# Recognition of a PTS EIIB type-4 domain-containing protein by a nanobody

Target, a PTS EIIB type-4 domain-containing protein from Lactobacillaceae: MITLFRIDDRLIHGQVAMAWSRAAKADVIIAVDNTAANNKVQKMALMMAKPSGVGVEIVDTKNFPDIFYKYKHKNVMLVVGNPIEAKTIIDGLDKDTNFAVNLGNLKSGEKKERISESIYVTPEEKDSLNQIKDMGIKIFIQGTPTSKKVYY

Starting nanobody, numbered sequentially along its chain: QVQLVETGGGLVQPGGSLRLSCTASGFTFDFYPMNWVRQAPGKGLEWLSSILAASITATYADSVKGRFTISRDNAKNTLYLQMNSLQPDDTAVYFCARDGFSAEDDGFAYWGQGTQVTVSS

In silico complex, binder last:
Amino acid sequence: MITLFRIDDRLIHGQVAMAWSRAAKADVIIAVDNTAANNKVQKMALMMAKPSGVGVEIVDTKNFPDIFYKYKHKNVMLVVGNPIEAKTIIDGLDKDTNFAVNLGNLKSGEKKERISESIYVTPEEKDSLNQIKDMGIKIFIQGTPTSKKVYY
Amino acid sequence: QVQLVETGGGLVQPGGSLRLSCTASGFTFDFYPMNWVRQAPGKGLEWLSSILAASITATYADSVKGRFTISRDNAKNTLYLQMNSLQPDDTAVYFCARDGFSAEDDGFAYWGQGTQVTVSS
Repeated sequence: MITLFRIDDRLIHGQVAMAWSRAAKADVIIAVDNTAANNKVQKMALMMAKPSGVGVEIVDTKNFPDIFYKYKHKNVMLVVGNPIEAKTIIDGLDKDTNFAVNLGNLKSGEKKERISESIYVTPEEKDSLNQIKDMGIKIFIQGTPTSKKVYY
Repeated sequence: QVQLVETGGGLVQPGGSLRLSCTASGFTFDFYPMNWVRQAPGKGLEWLSSILAASITATYADSVKGRFTISRDNAKNTLYLQMNSLQPDDTAVYFCARDGFSAEDDGFAYWGQGTQVTVSS
């Protein structure tokens, strides 16, 4: 069961990951990022940063279904590195899969628009967020579990 | 809407072979594990085999291991069951079934009408 669906380009990041995994009652974090999953050094660094007592899987969008099936009877905190890959995951799930999307962190960069304090998106990423919203999925901006929730 | 349509059943002699097909629509086929299940006359459902979506790793019930081979063609949204060395007690209606991702799904969420396989001399 997906207890949290978060978009965070840091994937697994210190105390934020611990706080969210606790709030989500996660048994496992499945981190989805096509770059990180295919970079051995980055993958190792993420594994070393995992919260105590929580499993971690780091996968690309192609292999996500097999890993998600492995944990279908567990509480899953799903973290996706960007809105484009998040849309790909959502498109594959049944429409009755109930979750909201936490928009957690997307760093500044070239050709990005700022939509919130820590949320910068390319036009393509913004289009992906709008498509997710048009599917009837609520998107909320919240950096930590104790921060104010703002709907996108 | 999820649809699964099985074909390829029929009458076959003991020791013979059949290949079943299941055409899927209404969902992203390569996101879901797929399964074959059968129901013999007067009996309950028997799980036969499962195949994962990406790695295509397969598992089998002991009753069919070594005789049946599950496969899938994700480009054609089609699941297959190659059945060899068929015996009379393989006579059943064969269903393809899709698993759900819900933690509360202990059975198959979607399955087809089935195709009859009869093994008789």

Every structure and binding outcome here comes from prediction, with nothing measured experimentally.

## CDR1 and the target helices

The first design makes the mutation F31->W in CDR1, where the phenylalanine rests against target F64, P65, I89 and G92. With F31->W, predicted binding comes out weaker than for the starting nanobody, which remains the current lead. No reliable binding geometry emerges, but the indole may be too large for this hydrophobic patch.

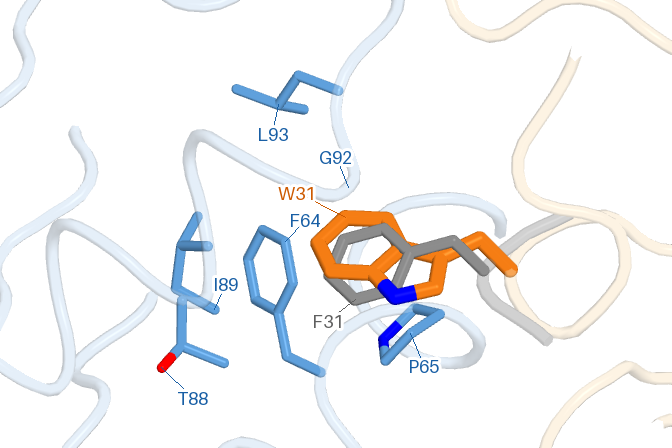
F31->W beside target F64, P65, T88, I89, G92 and L93, with the old side chain gray, the new one orange and target residues blue. In every panel, a dashed line is a polar contact in that particular model; a bond that most other predictions lack is treated as absent in the text.

P33->Y replaces a proline lying against target Y69. Predicted binding deteriorates sharply versus the current lead, and proline stays. The model cannot place this variant with confidence; tyrosine plausibly crowds a space that suits the compact proline ring.

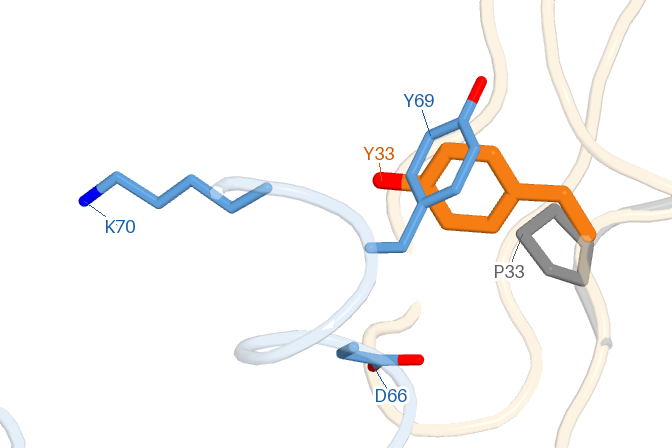
P33->Y, laid onto the earlier design's pose, with target D66, Y69 and K70.

T28->S trims a threonine that hydrogen-bonds to the backbone of target D91 and touches G92. The variant is expected to keep roughly the affinity of the current lead, and is not adopted. Serine preserves both contacts, although binder F101 loses touch with target L93. The hydroxyl appears to matter more than the methyl group.

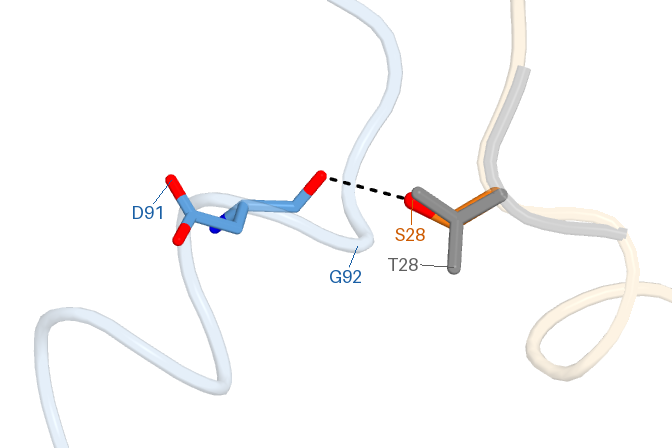
T28->S with target D91 and G92.

## CDR3 and the surface around target Y69 and K72

D105->S removes a CDR3 carboxylate that only grazes target K72. The change is predicted to help binding, and this design becomes the current lead. Serine makes no lasting contact with the target, so the contacts do not explain the gain.

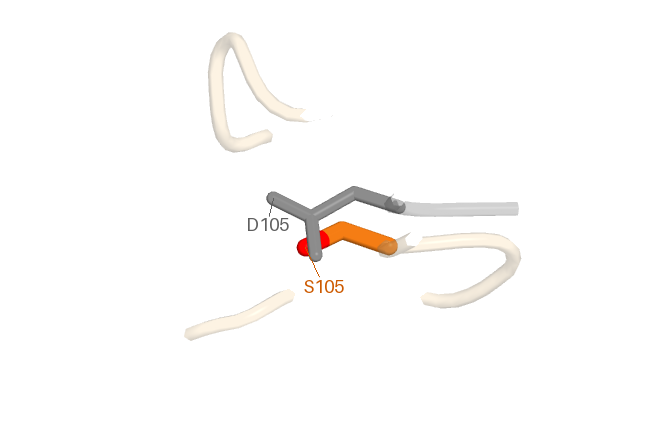
D105->S, with no target residue close enough to be drawn.

The next design combines P33->V, A54->N and F101->W. Binder P33 touches target Y69, the backbone of binder A54 hydrogen-bonds to target D66, and binder F101 lies against target F68 and Y69. Modeling suggests that the binder loses much of its affinity, and all three mutations are dropped. No dependable complex is predicted. Added bulk around target Y69 could be responsible, but no single mutation can be blamed.

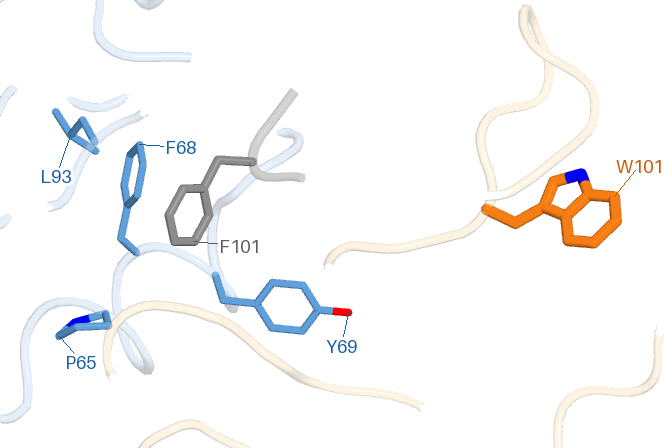
F101->W, laid onto the earlier design's pose, with target P65, F68, Y69 and L93.

D99->E lengthens an acidic CDR3 side chain that touches target Y69 and forms a salt bridge with K72. The binder ends up binding better in the model, and E99 joins S105 in the current lead. Glutamate keeps both contacts and restores a hydrogen bond to target Y69 seen in the starting complex, while binder Y32 settles back against target D94. The extra methylene probably lets the carboxylate reach both partners more comfortably.

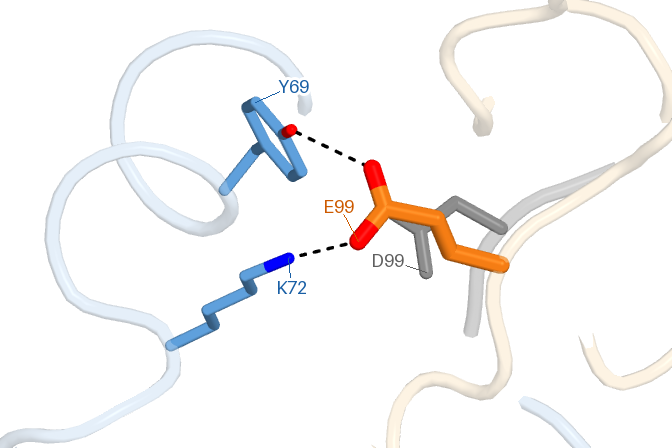
D99->E with target Y69 and K72.

## Hydrogen bonds to target D91 and D66

T28->L puts a hydrocarbon in place of the threonine that bonds to the target D91 backbone and touches G92. With this mutation, computed binding comes out weaker than for the current lead, so threonine stays. Leucine touches both target residues but cannot form the hydrogen bond, and binder F31 loses contact with target I89. Nonpolar contact seems a poor substitute for the hydroxyl.

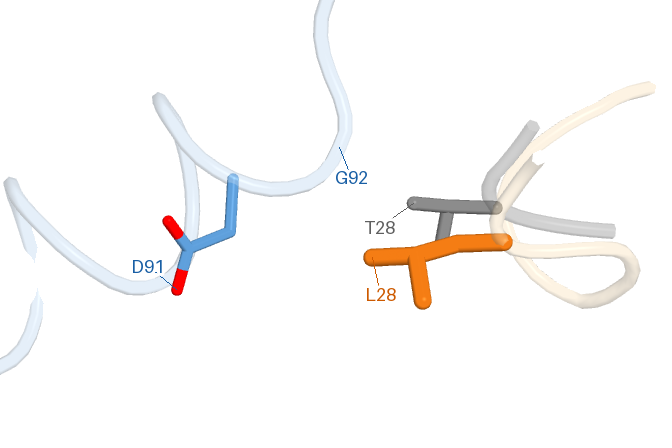
T28->L with target D91 and G92.

L52->P, A54->S and A58->P arrive together in CDR2. Binder L52 lies against target D66 and Y69, binder A54 bonds through its backbone to that same aspartate, and binder A58 has no persistent contact. Predicted binding deteriorates greatly versus the current lead, which is retained. The variant has no trustworthy pose. Proline restricts backbone geometry and might distort the loop, although the three effects cannot be separated.

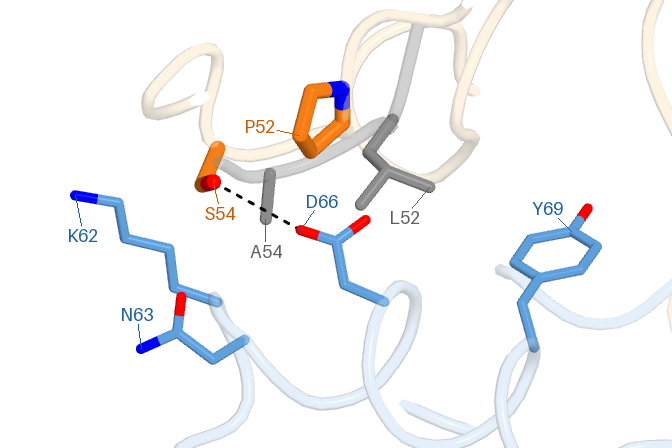
A54->S and L52->P with target K62, N63, D66 and Y69.

A54->G alone removes the methyl group from a residue whose backbone bonds to target D66. The variant is expected to lose a great deal of affinity and is set aside. Its placement on the target is uncertain. Glycine could make the same backbone bond, so the loss may reflect a more flexible loop that holds its binding shape less well.

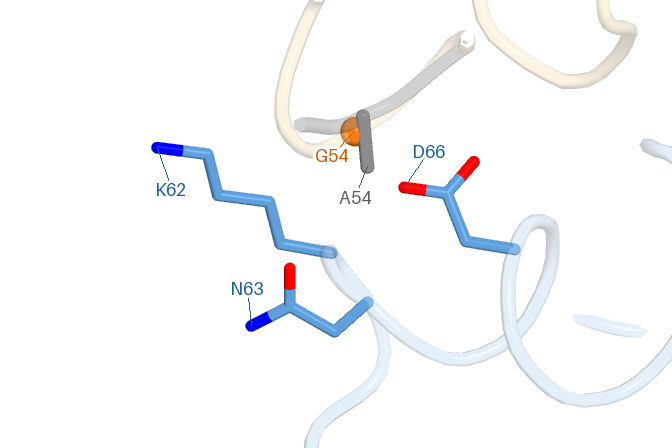
A54->G with target K62, N63 and D66.

T28->H, A54->Y and Y110->H span all three loops. The threonine engages target D91 and G92, the alanine bonds to target D66, and the tyrosine brushes target D94. The combined change is predicted to hurt binding severely and is not kept. Binder H28 loses the hydrogen bond and only skims its partners, H110 makes no stable contact, and F31 loses a contact with target L93. Binder Y54 keeps the backbone bond and adds contacts with target K62 and N63. The missing hydroxyl at position 28 may contribute, but its share is unknown.

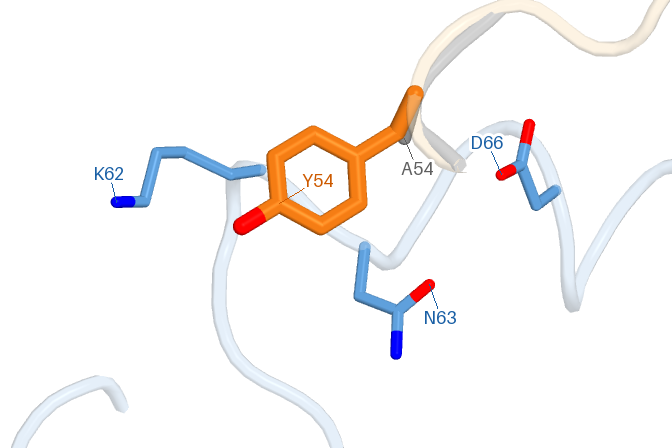
A54->Y with target K62, N63 and D66.

## The salt bridges of CDR3

E99->K reverses the charge of the residue that pairs with target K72 and hydrogen-bonds to Y69. Modeling suggests a large loss of affinity, so glutamate stays. Lysine makes only glancing contact with either partner, and binder L52 comes away from target Y69. The likely cause is that repulsion between two lysines replaces a salt bridge.

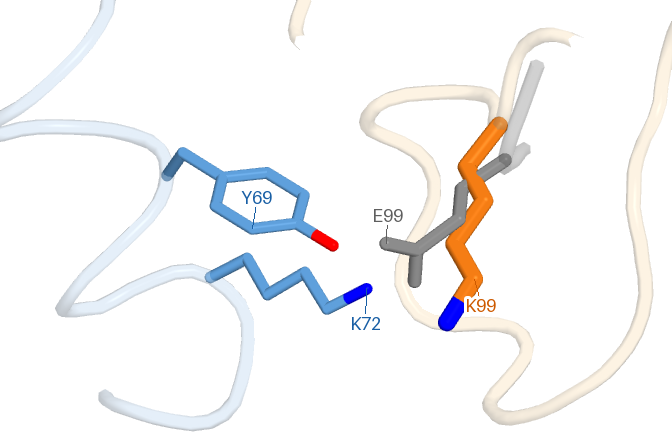
E99->K with target Y69 and K72.

R98->K exchanges the positive group in the salt bridge with target D94. Here the binder ends up binding worse in the model, and arginine is retained. The salt bridge survives, while target L93 trades its contact with binder F31 for one with binder F101. Arginine's broad guanidinium may engage the carboxylate better, though the contacts do not establish this.

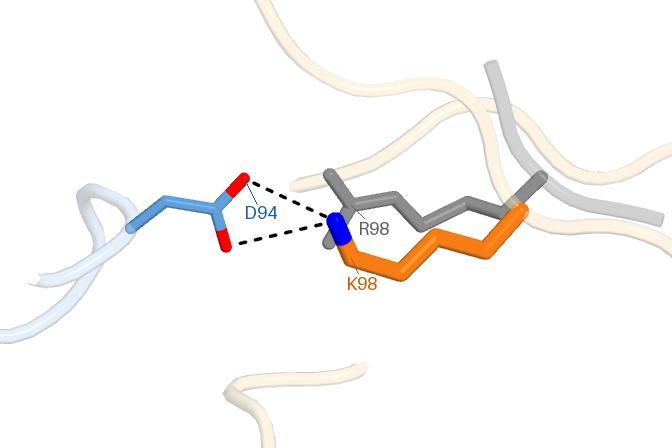
R98->K with target D94.

## CDR1 and the patch around target G92

F31->R puts a charged side chain where the ring lies among target F64, P65, I89, G92 and L93. With F31->R, predicted binding comes out far weaker than for the current lead, which stands. No convincing pose is found. Burying a charge here is probably costly, and the tryptophan result suggests that size matters too.

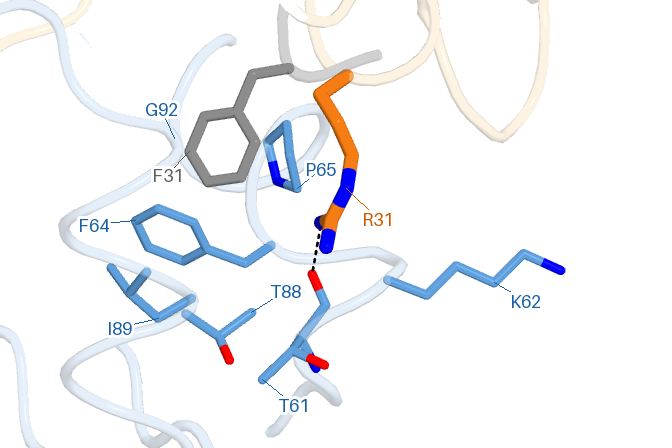
F31->R with target T61, K62, F64, P65, T88, I89 and G92.

T28->Q offers a longer polar side chain in place of the threonine bonded to the target D91 backbone. Computed binding deteriorates versus the current lead, and the mutation is discarded. Glutamine touches target G92 but misses the hydrogen bond. Binder F31 loses target L93, while binder F101 gains a backbone hydrogen bond to target D94. Polarity alone seems insufficient without the short reach of threonine or serine.

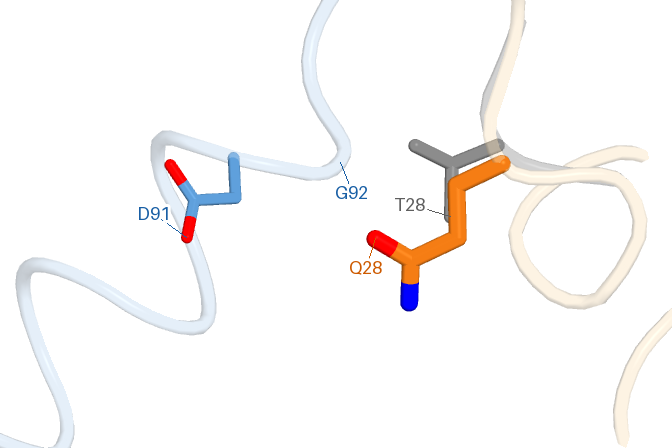
T28->Q with target D91 and G92.

## CDR2 and the rim of the interface

A53->H enlarges a CDR2 residue whose backbone hydrogen-bonds to target D66. The variant is expected to lose much of its affinity, so alanine stays. The model settles on no reliable arrangement; the imidazole may keep the loop from approaching the aspartate.

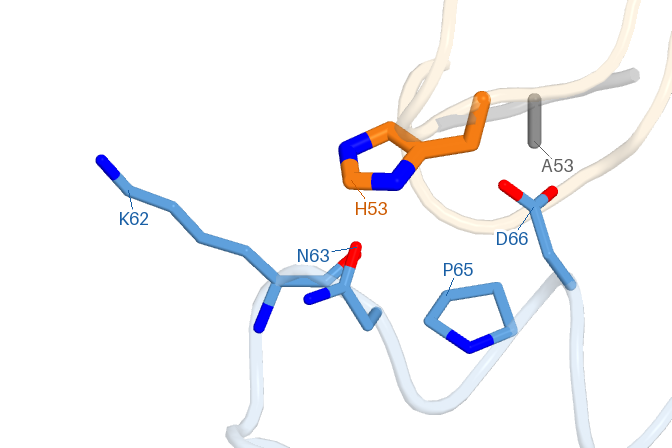
A53->H with target K62, N63, P65 and D66.

I56->G and A58->P in CDR2 accompany G100->S in CDR3, all at positions without persistent target contact. The combined change is predicted to help binding, and this design becomes the current lead. Binder G56 and P58 still make no steady contact, and S100 only brushes target D94. The contacts do not explain the gain, which might arise from loop conformation and cannot be credited to one mutation. A58->P is evidently tolerated in this combination.

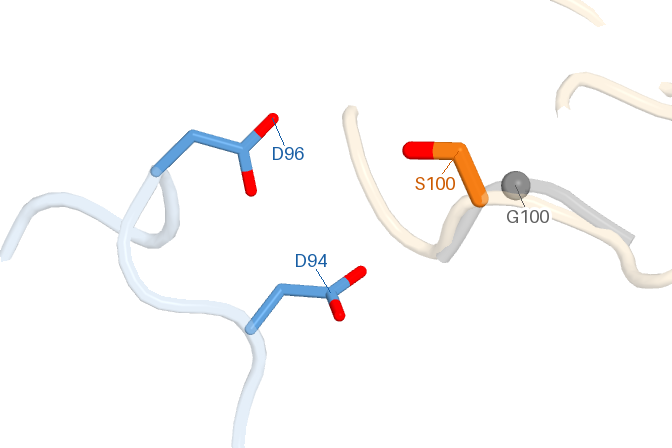
G100->S with target D94 and D96.

## The whole interface

The best design carries I56->G, A58->P, D99->E, G100->S and D105->S. It has a confidently modelled interface and is predicted to bind far better than the starting nanobody.

Final sequence: QVQLVETGGGLVQPGGSLRLSCTASGFTFDFYPMNWVRQAPGKGLEWLSSILAASGTPTYADSVKGRFTISRDNAKNTLYLQMNSLQPDDTAVYFCARESFSAESDGFAYWGQGTQVTVSS

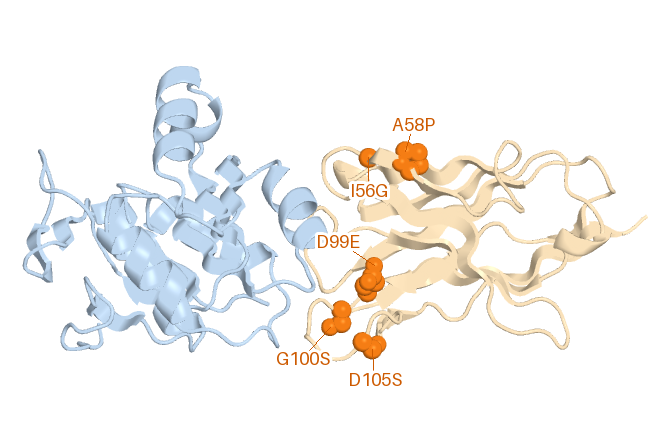
The final complex, with the target pale blue, the binder pale orange and side chains that differ from the start as orange spheres.

In CDR1, the predictions favor a short hydroxyl side chain at position 28 for the target D91 backbone, phenylalanine at 31 for the hydrophobic patch between the helices, and compact proline at 33 against target Y69. Binder Y32, never varied, hydrogen-bonds to target G92 and D94.

In CDR2, they favor alanine at 53 and 54, whose backbones join binder S55 in holding target D66. Binder L52 and, in CDR3, F101 supply nonpolar contact with target Y69, though neither is tested alone. CDR3 does best with arginine at 98 facing target D94 and glutamate at 99 reaching target Y69 and K72.

The predictions argue against longer side chains at binder position 28, extra bulk or positive charge at 31, large rings at 33 or 53, glycine at 54 and positive charge at 99. They leave room for change at the periphery, provided these central contacts remain.